# Tuning a nanobody against a clostridial ABM domain

The target is an ABM domain-containing protein from Clostridia.

Target sequence: MITILAFMKALPGKENELAEVCALLANEVKVNEKGNFMYKVHVAAADPSEFILVEKYEDEQALEIHRNTAYLKEAKVKFQTLLAVPLQLKFLNELE

Starting nanobody, numbered sequentially rather than by an antibody scheme: QVQLVESGGGLVQAGGSLRLSCAASGIIFSKYFMAWYRQDPGKQRALVARILNENYIAYDDSVKGRFTISRDNAKNTVHLQMNSLKPEDTAVYYCNADKNLLFDEYWGQGTQVTVSS

The predicted pose of the binder on its target:
Amino acid sequence: MITILAFMKALPGKENELAEVCALLANEVKVNEKGNFMYKVHVAAADPSEFILVEKYEDEQALEIHRNTAYLKEAKVKFQTLLAVPLQLKFLNELE
Amino acid sequence: QVQLVESGGGLVQAGGSLRLSCAASGIIFSKYFMAWYRQDPGKQRALVARILNENYIAYDDSVKGRFTISRDNAKNTVHLQMNSLKPEDTAVYYCNADKNLLFDEYWGQGTQVTVSS
């Protein structure tokens, strides 16, 4: 089980558009990726520009499939005009 | 300018061993996921092994127990120790560096591994 937190900061005035891109992306993952167990977009309660995407994959192969999808590559292009800073990822090991 | 340079490929008999090496320059090496991919003729590159640090090492199921990925952040190198080689391990092997696993990746030019029966 691979857990990833993706941290995003929307440019001022781009919060709703970022949320829409993330929602469409999450739907594509849910429909197409059997090895994905979670793909949930969150907005920070104290800051509407801060987004955290929580991702869970069965294994490294499932993550590799996600990385190569056309809809993720399309989202990457859109993020270039929506994010204030480069996307930051944290890879987590789940404690027992 | 980012460069990844593979070495250590060659011809070996089944049951033998090879050690692939990849020297990286032009990146902050410790911040990159380093990986080995293989490519069979007419197919897409497939992940063999990936390493970030001692807490993130992953292998394709077909190589578990036979291959070991390691990295030396002081020398900016990643290695693949390939033991108990089989003819089906024959492929071009590529070094990969990826900062975010989604957006920023670099590739070497590849090194041929040929395992004879």

Every structure here is a model, and every verdict on binding is a prediction drawn from the modeled interface, not a measurement.

## The CDR3 loop

The first variant, L102N, replaces a leucine in the nanobody's CDR3 with a polar asparagine. The starting design has no reliable placement on the target, so Leu102 has no known partners. Predicted binding is weaker. The variant cannot be placed reliably either, leaving no contacts to explain the result.

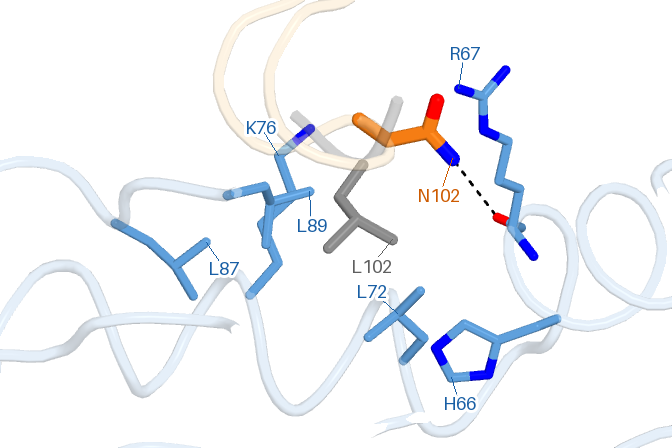
L102N near target Arg67, Leu72 and Lys76, with the old side chain in gray, the new one in orange and target residues in blue. Only one of the repeated predictions is pictured each time, with dashes for its possible hydrogen bonds; the discussion ignores those that don't recur across predictions.

Next door, F103T trades an aromatic ring, also without known partners, for a small threonine. This is a predicted loss against the start. Shedding hydrophobic surface may be the cost, though the binding mode is too uncertain to tell.

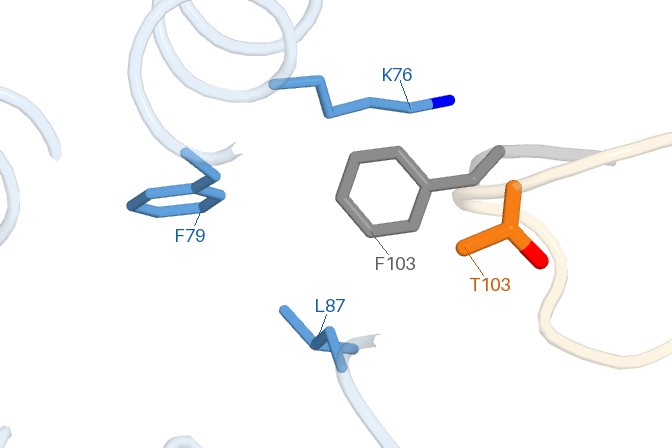
F103T with target Lys76, Phe79 and Leu87.

L101I keeps the size and greasiness of Leu101, whose contacts are likewise unknown, and moves its branch point toward the backbone. The variant comes out behind in the prediction. It has no dependable model that could show why, and the starting sequence stays in place.

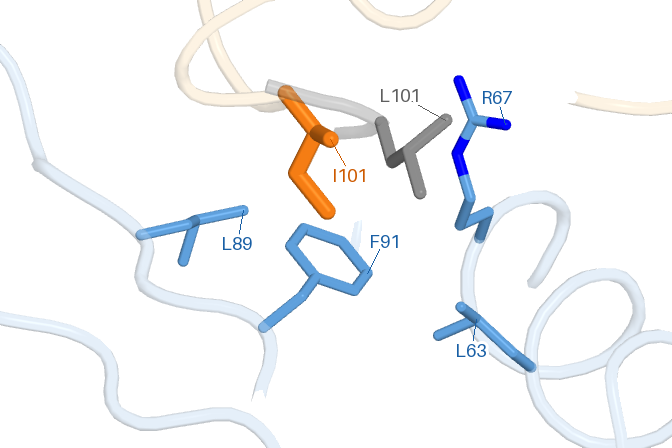
L101I with target Leu63, Arg67, Leu89 and Phe91.

## CDR3 together with CDR1

F33M+D98W+F103W puts a flexible methionine in CDR1 and two tryptophans in CDR3. None of the three outgoing residues has established contacts. Predicted affinity rises, and this becomes the best design so far.

The nanobody now settles into a definite position. Its Met33 rests against target Phe91, Trp98 lies on target Arg67, Leu89 and Phe91, and Trp103 meets target Lys76, Phe79 and Gln80. Tryptophan's broad ring can cover both hydrophobic residues and the long stems of arginine and lysine, which plausibly suits these mixed surfaces. Since the mutations arrive together, none can take the credit alone.

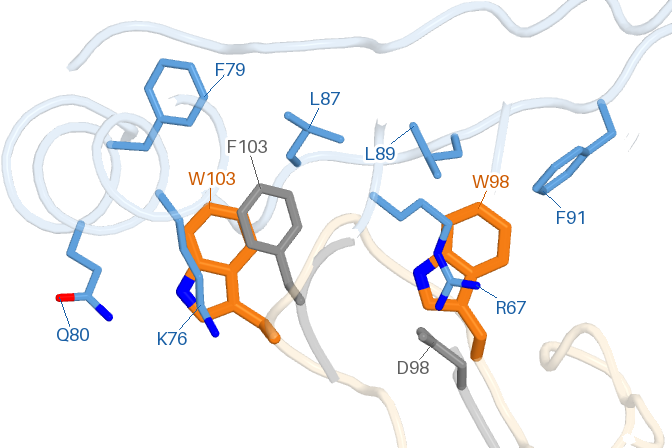
F103W and D98W with target Arg67, Lys76, Phe79, Gln80, Leu89 and Phe91.

On this new background, L101W enlarges a CDR3 leucine that touches only target Leu72. Predicted binding is essentially unchanged. Trp101 reaches target Leu63, Arg67, Leu72, Lys76 and Leu89 and makes a backbone hydrogen bond with Lys76, but evidently touching more residues is not enough. Leu101 is kept.

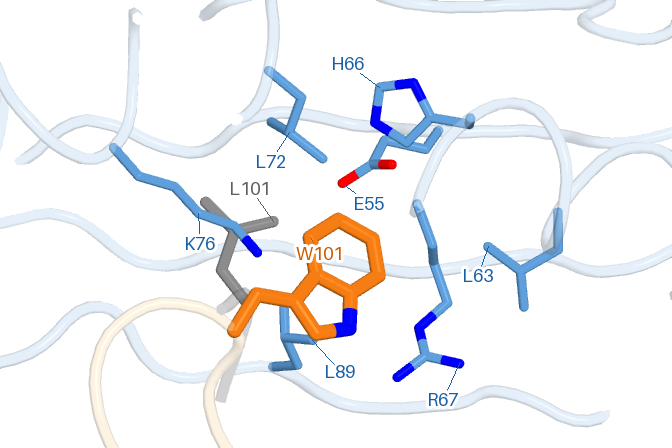
L101W with target Leu63, Arg67, Leu72, Lys76 and Leu89.

## CDR2 and CDR3

R50N+L52F+N100V alters both loops. In CDR2, Arg50 forms salt bridges with target Glu60 and Glu64 while sitting near the like-charged Arg67, and Leu52 leans on target Phe91. In CDR3, Asn100 only grazes the target from Pro86 to Leu89.

The result is a large predicted loss, and the nanobody no longer finds a dependable position. Removing the salt bridges is a reasonable suspect, but the bulkier Phe52 or the branched Val100 could also contribute.

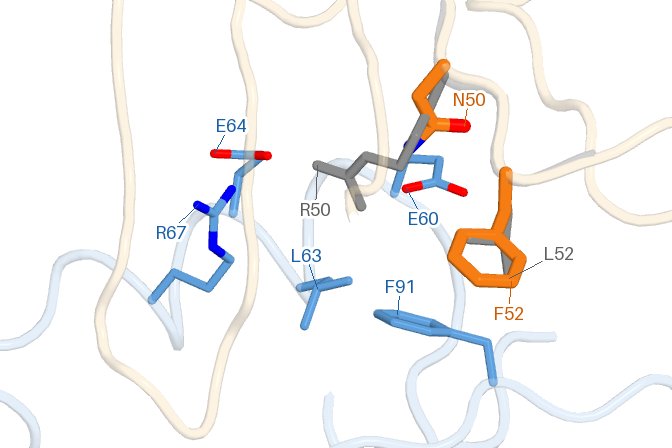
R50N and L52F, with the variant laid onto the earlier design's pose, beside target Glu60, Glu64, Arg67 and Phe91.

L52I+Y56V+L102F changes two CDR2 residues, Leu52 and Tyr56, that both contact target Phe91. It also replaces Leu102, which lies against target Leu72, Lys73 and Lys76 and shares a backbone hydrogen bond with Lys76. This variant is predicted to bind much worse, and its placement becomes uncertain. The fit around Phe91 may suffer, although the three mutations cannot be separated here.

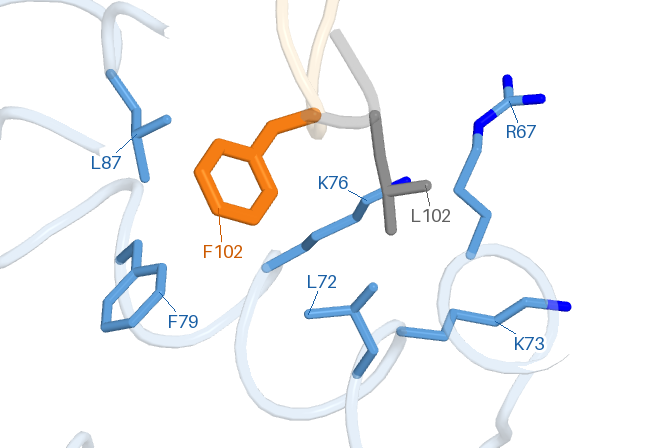
L102F with target Leu72, Lys73, Lys76 and Phe79.

W98Y asks less of a change, swapping one aromatic for another where the nanobody covers target Arg67, Leu89 and Phe91. Predicted affinity falls, and no trustworthy binding mode emerges. Tyrosine's smaller ring may be unable to span the distance from the helical arginine to the two strand residues.

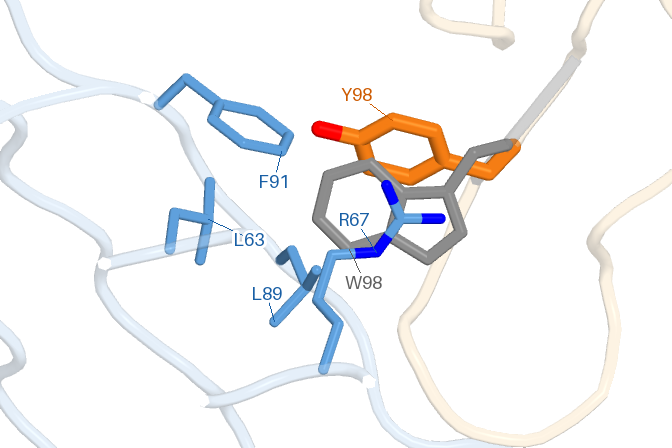
W98Y with target Leu63, Arg67, Leu89 and Phe91.

R50Q changes only the arginine that pairs with target Glu60 and Glu64, leaving a fairly long, polar side chain with no charge. Predicted binding is far weaker, with no settled position on the target. Glutamine can make hydrogen bonds but not salt bridges, so the attraction to the glutamates seems to outweigh any repulsion from target Arg67.

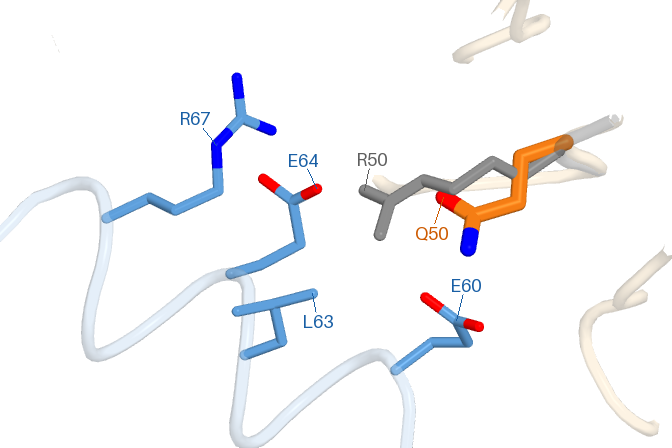
R50Q, with the variant laid onto the earlier design's pose, beside target Glu60, Glu64 and Arg67.

L102N now returns on the background of F33M+D98W+F103W, where Leu102 contacts target Leu72, Lys73 and Lys76. This time it brings a predicted gain and becomes the best design so far.

Asn102 hydrogen-bonds to target Arg67, including its backbone. An amide can satisfy polar groups that leucine cannot, which probably accounts for the improvement. The same mutation was unfavorable in the starting design, suggesting that it pays only once the surrounding residues hold the loop near a partner.

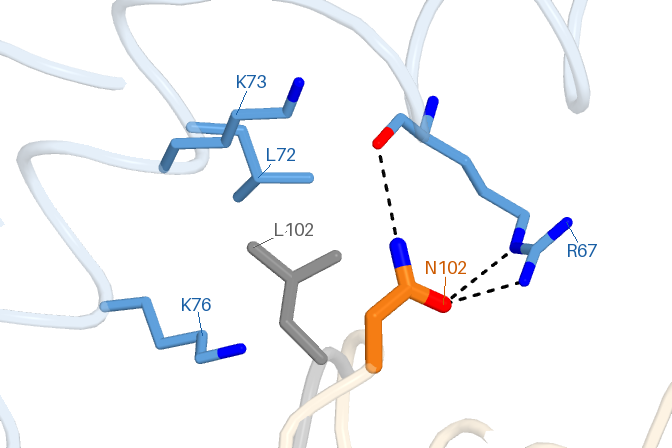
L102N with target Arg67, Leu72, Lys73 and Lys76.

With Asn102 in place, Y56V on its own shrinks the CDR2 tyrosine that rests on target Phe91. The variant comes out far behind in the prediction and cannot be placed with any certainty. Valine is hydrophobic but short, so ring shape or reach probably matters here. This mutation could also account for much of the predicted loss from L52I+Y56V+L102F, leaving the other two substitutions unjudged.

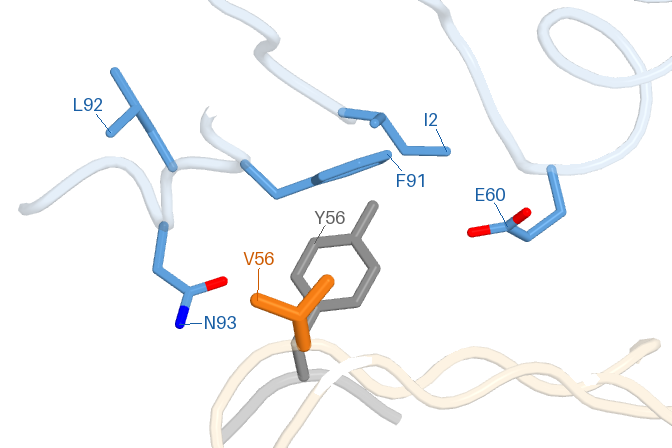
Y56V with target Phe91, Leu92 and Asn93.

R50D reverses the charge of the residue bridging to target Glu60 and Glu64, near target Arg67. Predicted affinity falls sharply, and the modeled complex becomes unreliable. Aspartate would likely repel both glutamates, and any attraction to Arg67 fails to compensate. Together with R50Q, this points to a need for positive charge at position 50.

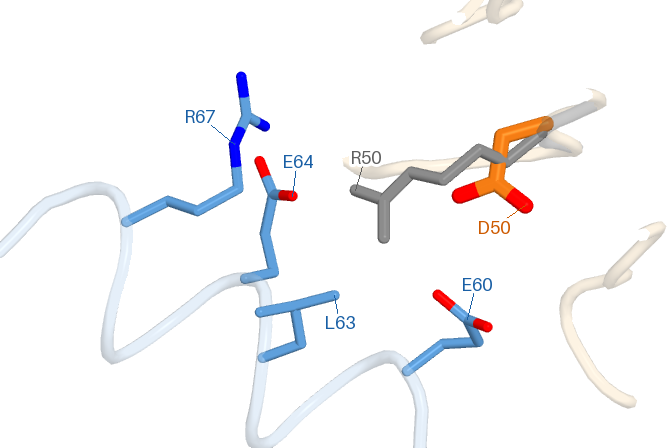
R50D, with the variant laid onto the earlier design's pose, beside target Glu60, Glu64 and Arg67.

R50G+Y56R+N102Y removes the Arg50 side chain from the target's glutamates and puts an arginine where Tyr56 meets target Phe91. It also exchanges Asn102, the hydrogen-bonding partner of target Arg67, for a tyrosine. Predicted binding is much weaker, again without a credible placement. The new arginine does not rescue the loss of the old one, but with three contact sites disturbed, the blame cannot be divided.

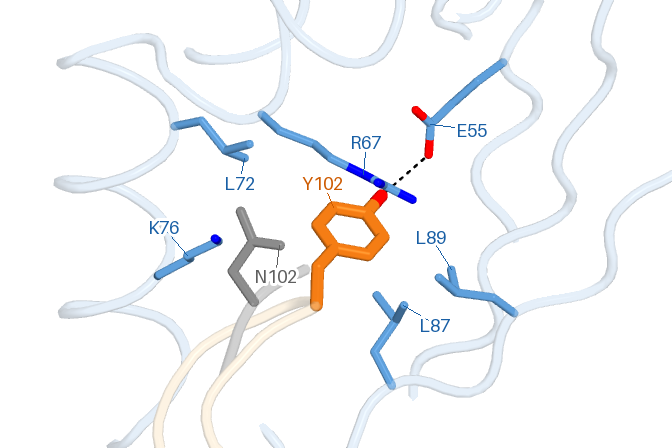
N102Y with target Arg67, Leu72, Lys76 and Leu87.

## CDR3 between the target's helices and strands

W98D+N100D+N102L restores the starting residues at positions 98 and 102 and adds an aspartate between them. Beforehand, Trp98 covers target Arg67, Leu89 and Phe91, Asn100 touches target Leu87, and Asn102 hydrogen-bonds to Arg67. The combination is predicted to bind worse.

Asp98 forms a salt bridge with target Arg67, and Asp100 still touches Leu87. Leu102 lies against target Leu72, Lys76 and Phe79, with a backbone hydrogen bond to Lys76, while the nanobody's Trp103 loses its packing against that lysine. The new salt bridge apparently cannot make up for all that is surrendered, which fits the earlier preferences for Trp98 and Asn102.

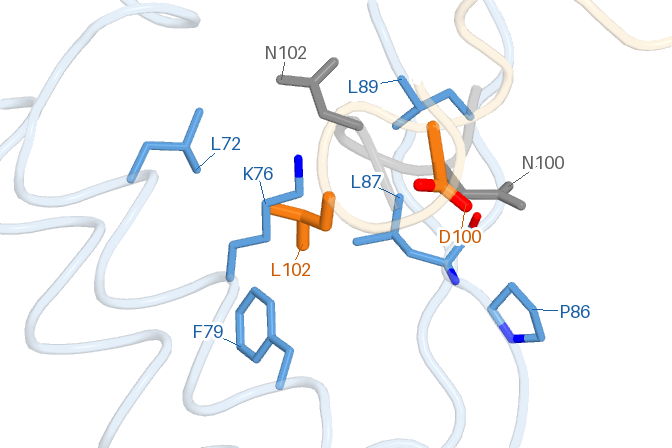
N102L and N100D, with the old binder laid onto the new pose, beside target Leu72, Lys76, Phe79 and Leu87.

L101W is tried again, now next to Asn102, where Leu101 touches target Leu72 and Leu87. Predicted affinity rises substantially, making this the best design so far.

Trp101 nestles among target Ala6, Leu53, Glu55 and Leu89 on the strands, His66 and Leu72 on the helices, and Leu87 in a loop. It hydrogen-bonds to Glu55 and makes a backbone hydrogen bond with Arg67. Elsewhere, the nanobody's Tyr56 gains contact with target Asn93, and Asn102 now presses against target Arg67 and Leu72.

This looks like a pocket made for tryptophan, with mostly hydrophobic walls for the ring and a glutamate to accept a hydrogen bond from its NH. The earlier L101W variant differs only in having Leu102, so Asn102 probably lets the loop deliver the ring to this deeper site.

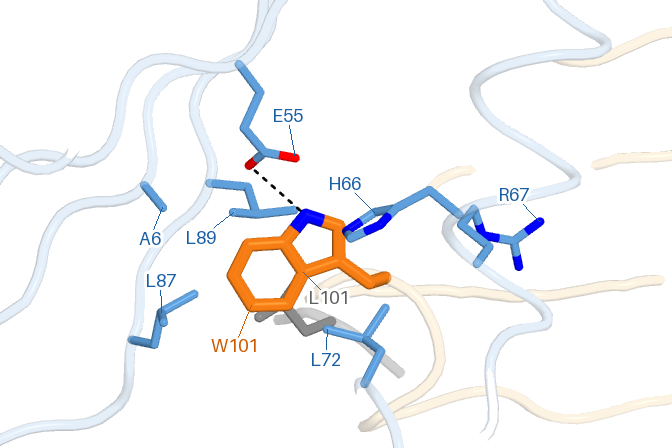
L101W with target Ala6, Glu55, His66, Arg67, Leu72, Leu87 and Leu89.

## CDR2 near the end of the target chain

N55Q lengthens the nanobody's Asn55, which shares a backbone hydrogen bond with target Asn93, by one methylene group. The outcome is a large predicted loss. Gln55 keeps that bond, while over in CDR3, Asn102 loses a backbone hydrogen bond with target Lys73. These contacts do not explain so large a drop, and Asn55 is retained.

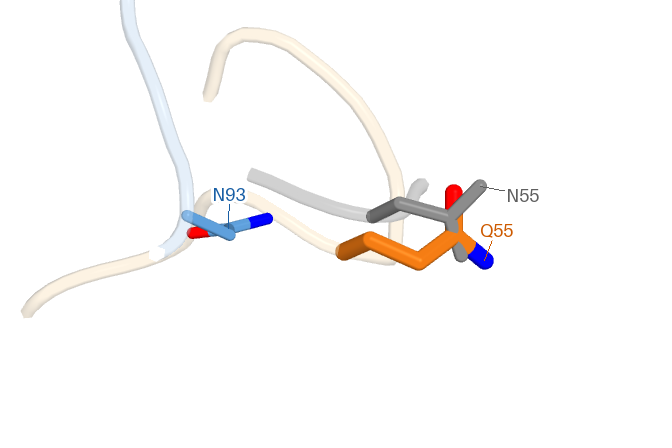
N55Q with target Asn93.

## The whole interface

The best design overall carries F33M+D98W+L101W+L102N+F103W. It is predicted to bind far better than the start, though its modeled interface is only moderately certain.

Its sequence is: QVQLVESGGGLVQAGGSLRLSCAASGIIFSKYMMAWYRQDPGKQRALVARILNENYIAYDDSVKGRFTISRDNAKNTVHLQMNSLKPEDTAVYYCNAWKNWNWDEYWGQGTQVTVSS

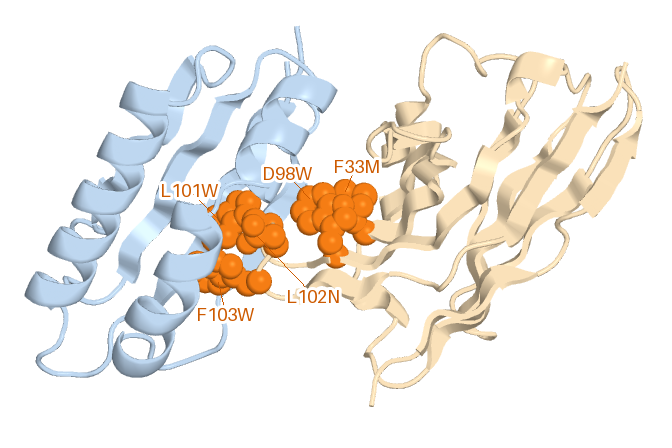
The whole final complex, with the target in pale blue, the nanobody in pale orange and side chains that differ from the start as orange spheres.

The predictions favor a CDR3 that sets large aromatic rings between the target's helices and strands. Trp101 fills the pocket around target Leu53, Glu55 and His66, provided its neighbor is the small, polar Asn102, which bonds to the backbone of target Arg67. Trp98 covers target Leu63, Arg67 and Phe91. Trp103 covers target Leu72, Ala75, Lys76, Phe79 and Leu87, though it was never tested as a single mutation.

In CDR2, the predictions favor a positive Arg50, which in this design pairs with target Glu60, and an aromatic Tyr56 against target Phe91, joined there by Leu52 and CDR1's Met33. Asn55 is preferred over glutamine beside target Asn93. The model also shows the nanobody's Tyr37 hydrogen-bonding to target Glu64 and Arg67, and its Glu105 pairing with Arg67, although neither was varied.

The changes to avoid, by these predictions, are neutralizing or reversing the charge at nanobody position 50, shrinking the rings at 56 and 98, and lengthening Asn55. Positions 101 and 102 are best chosen together, since the predicted value of a CDR3 side chain depends on the residues around it.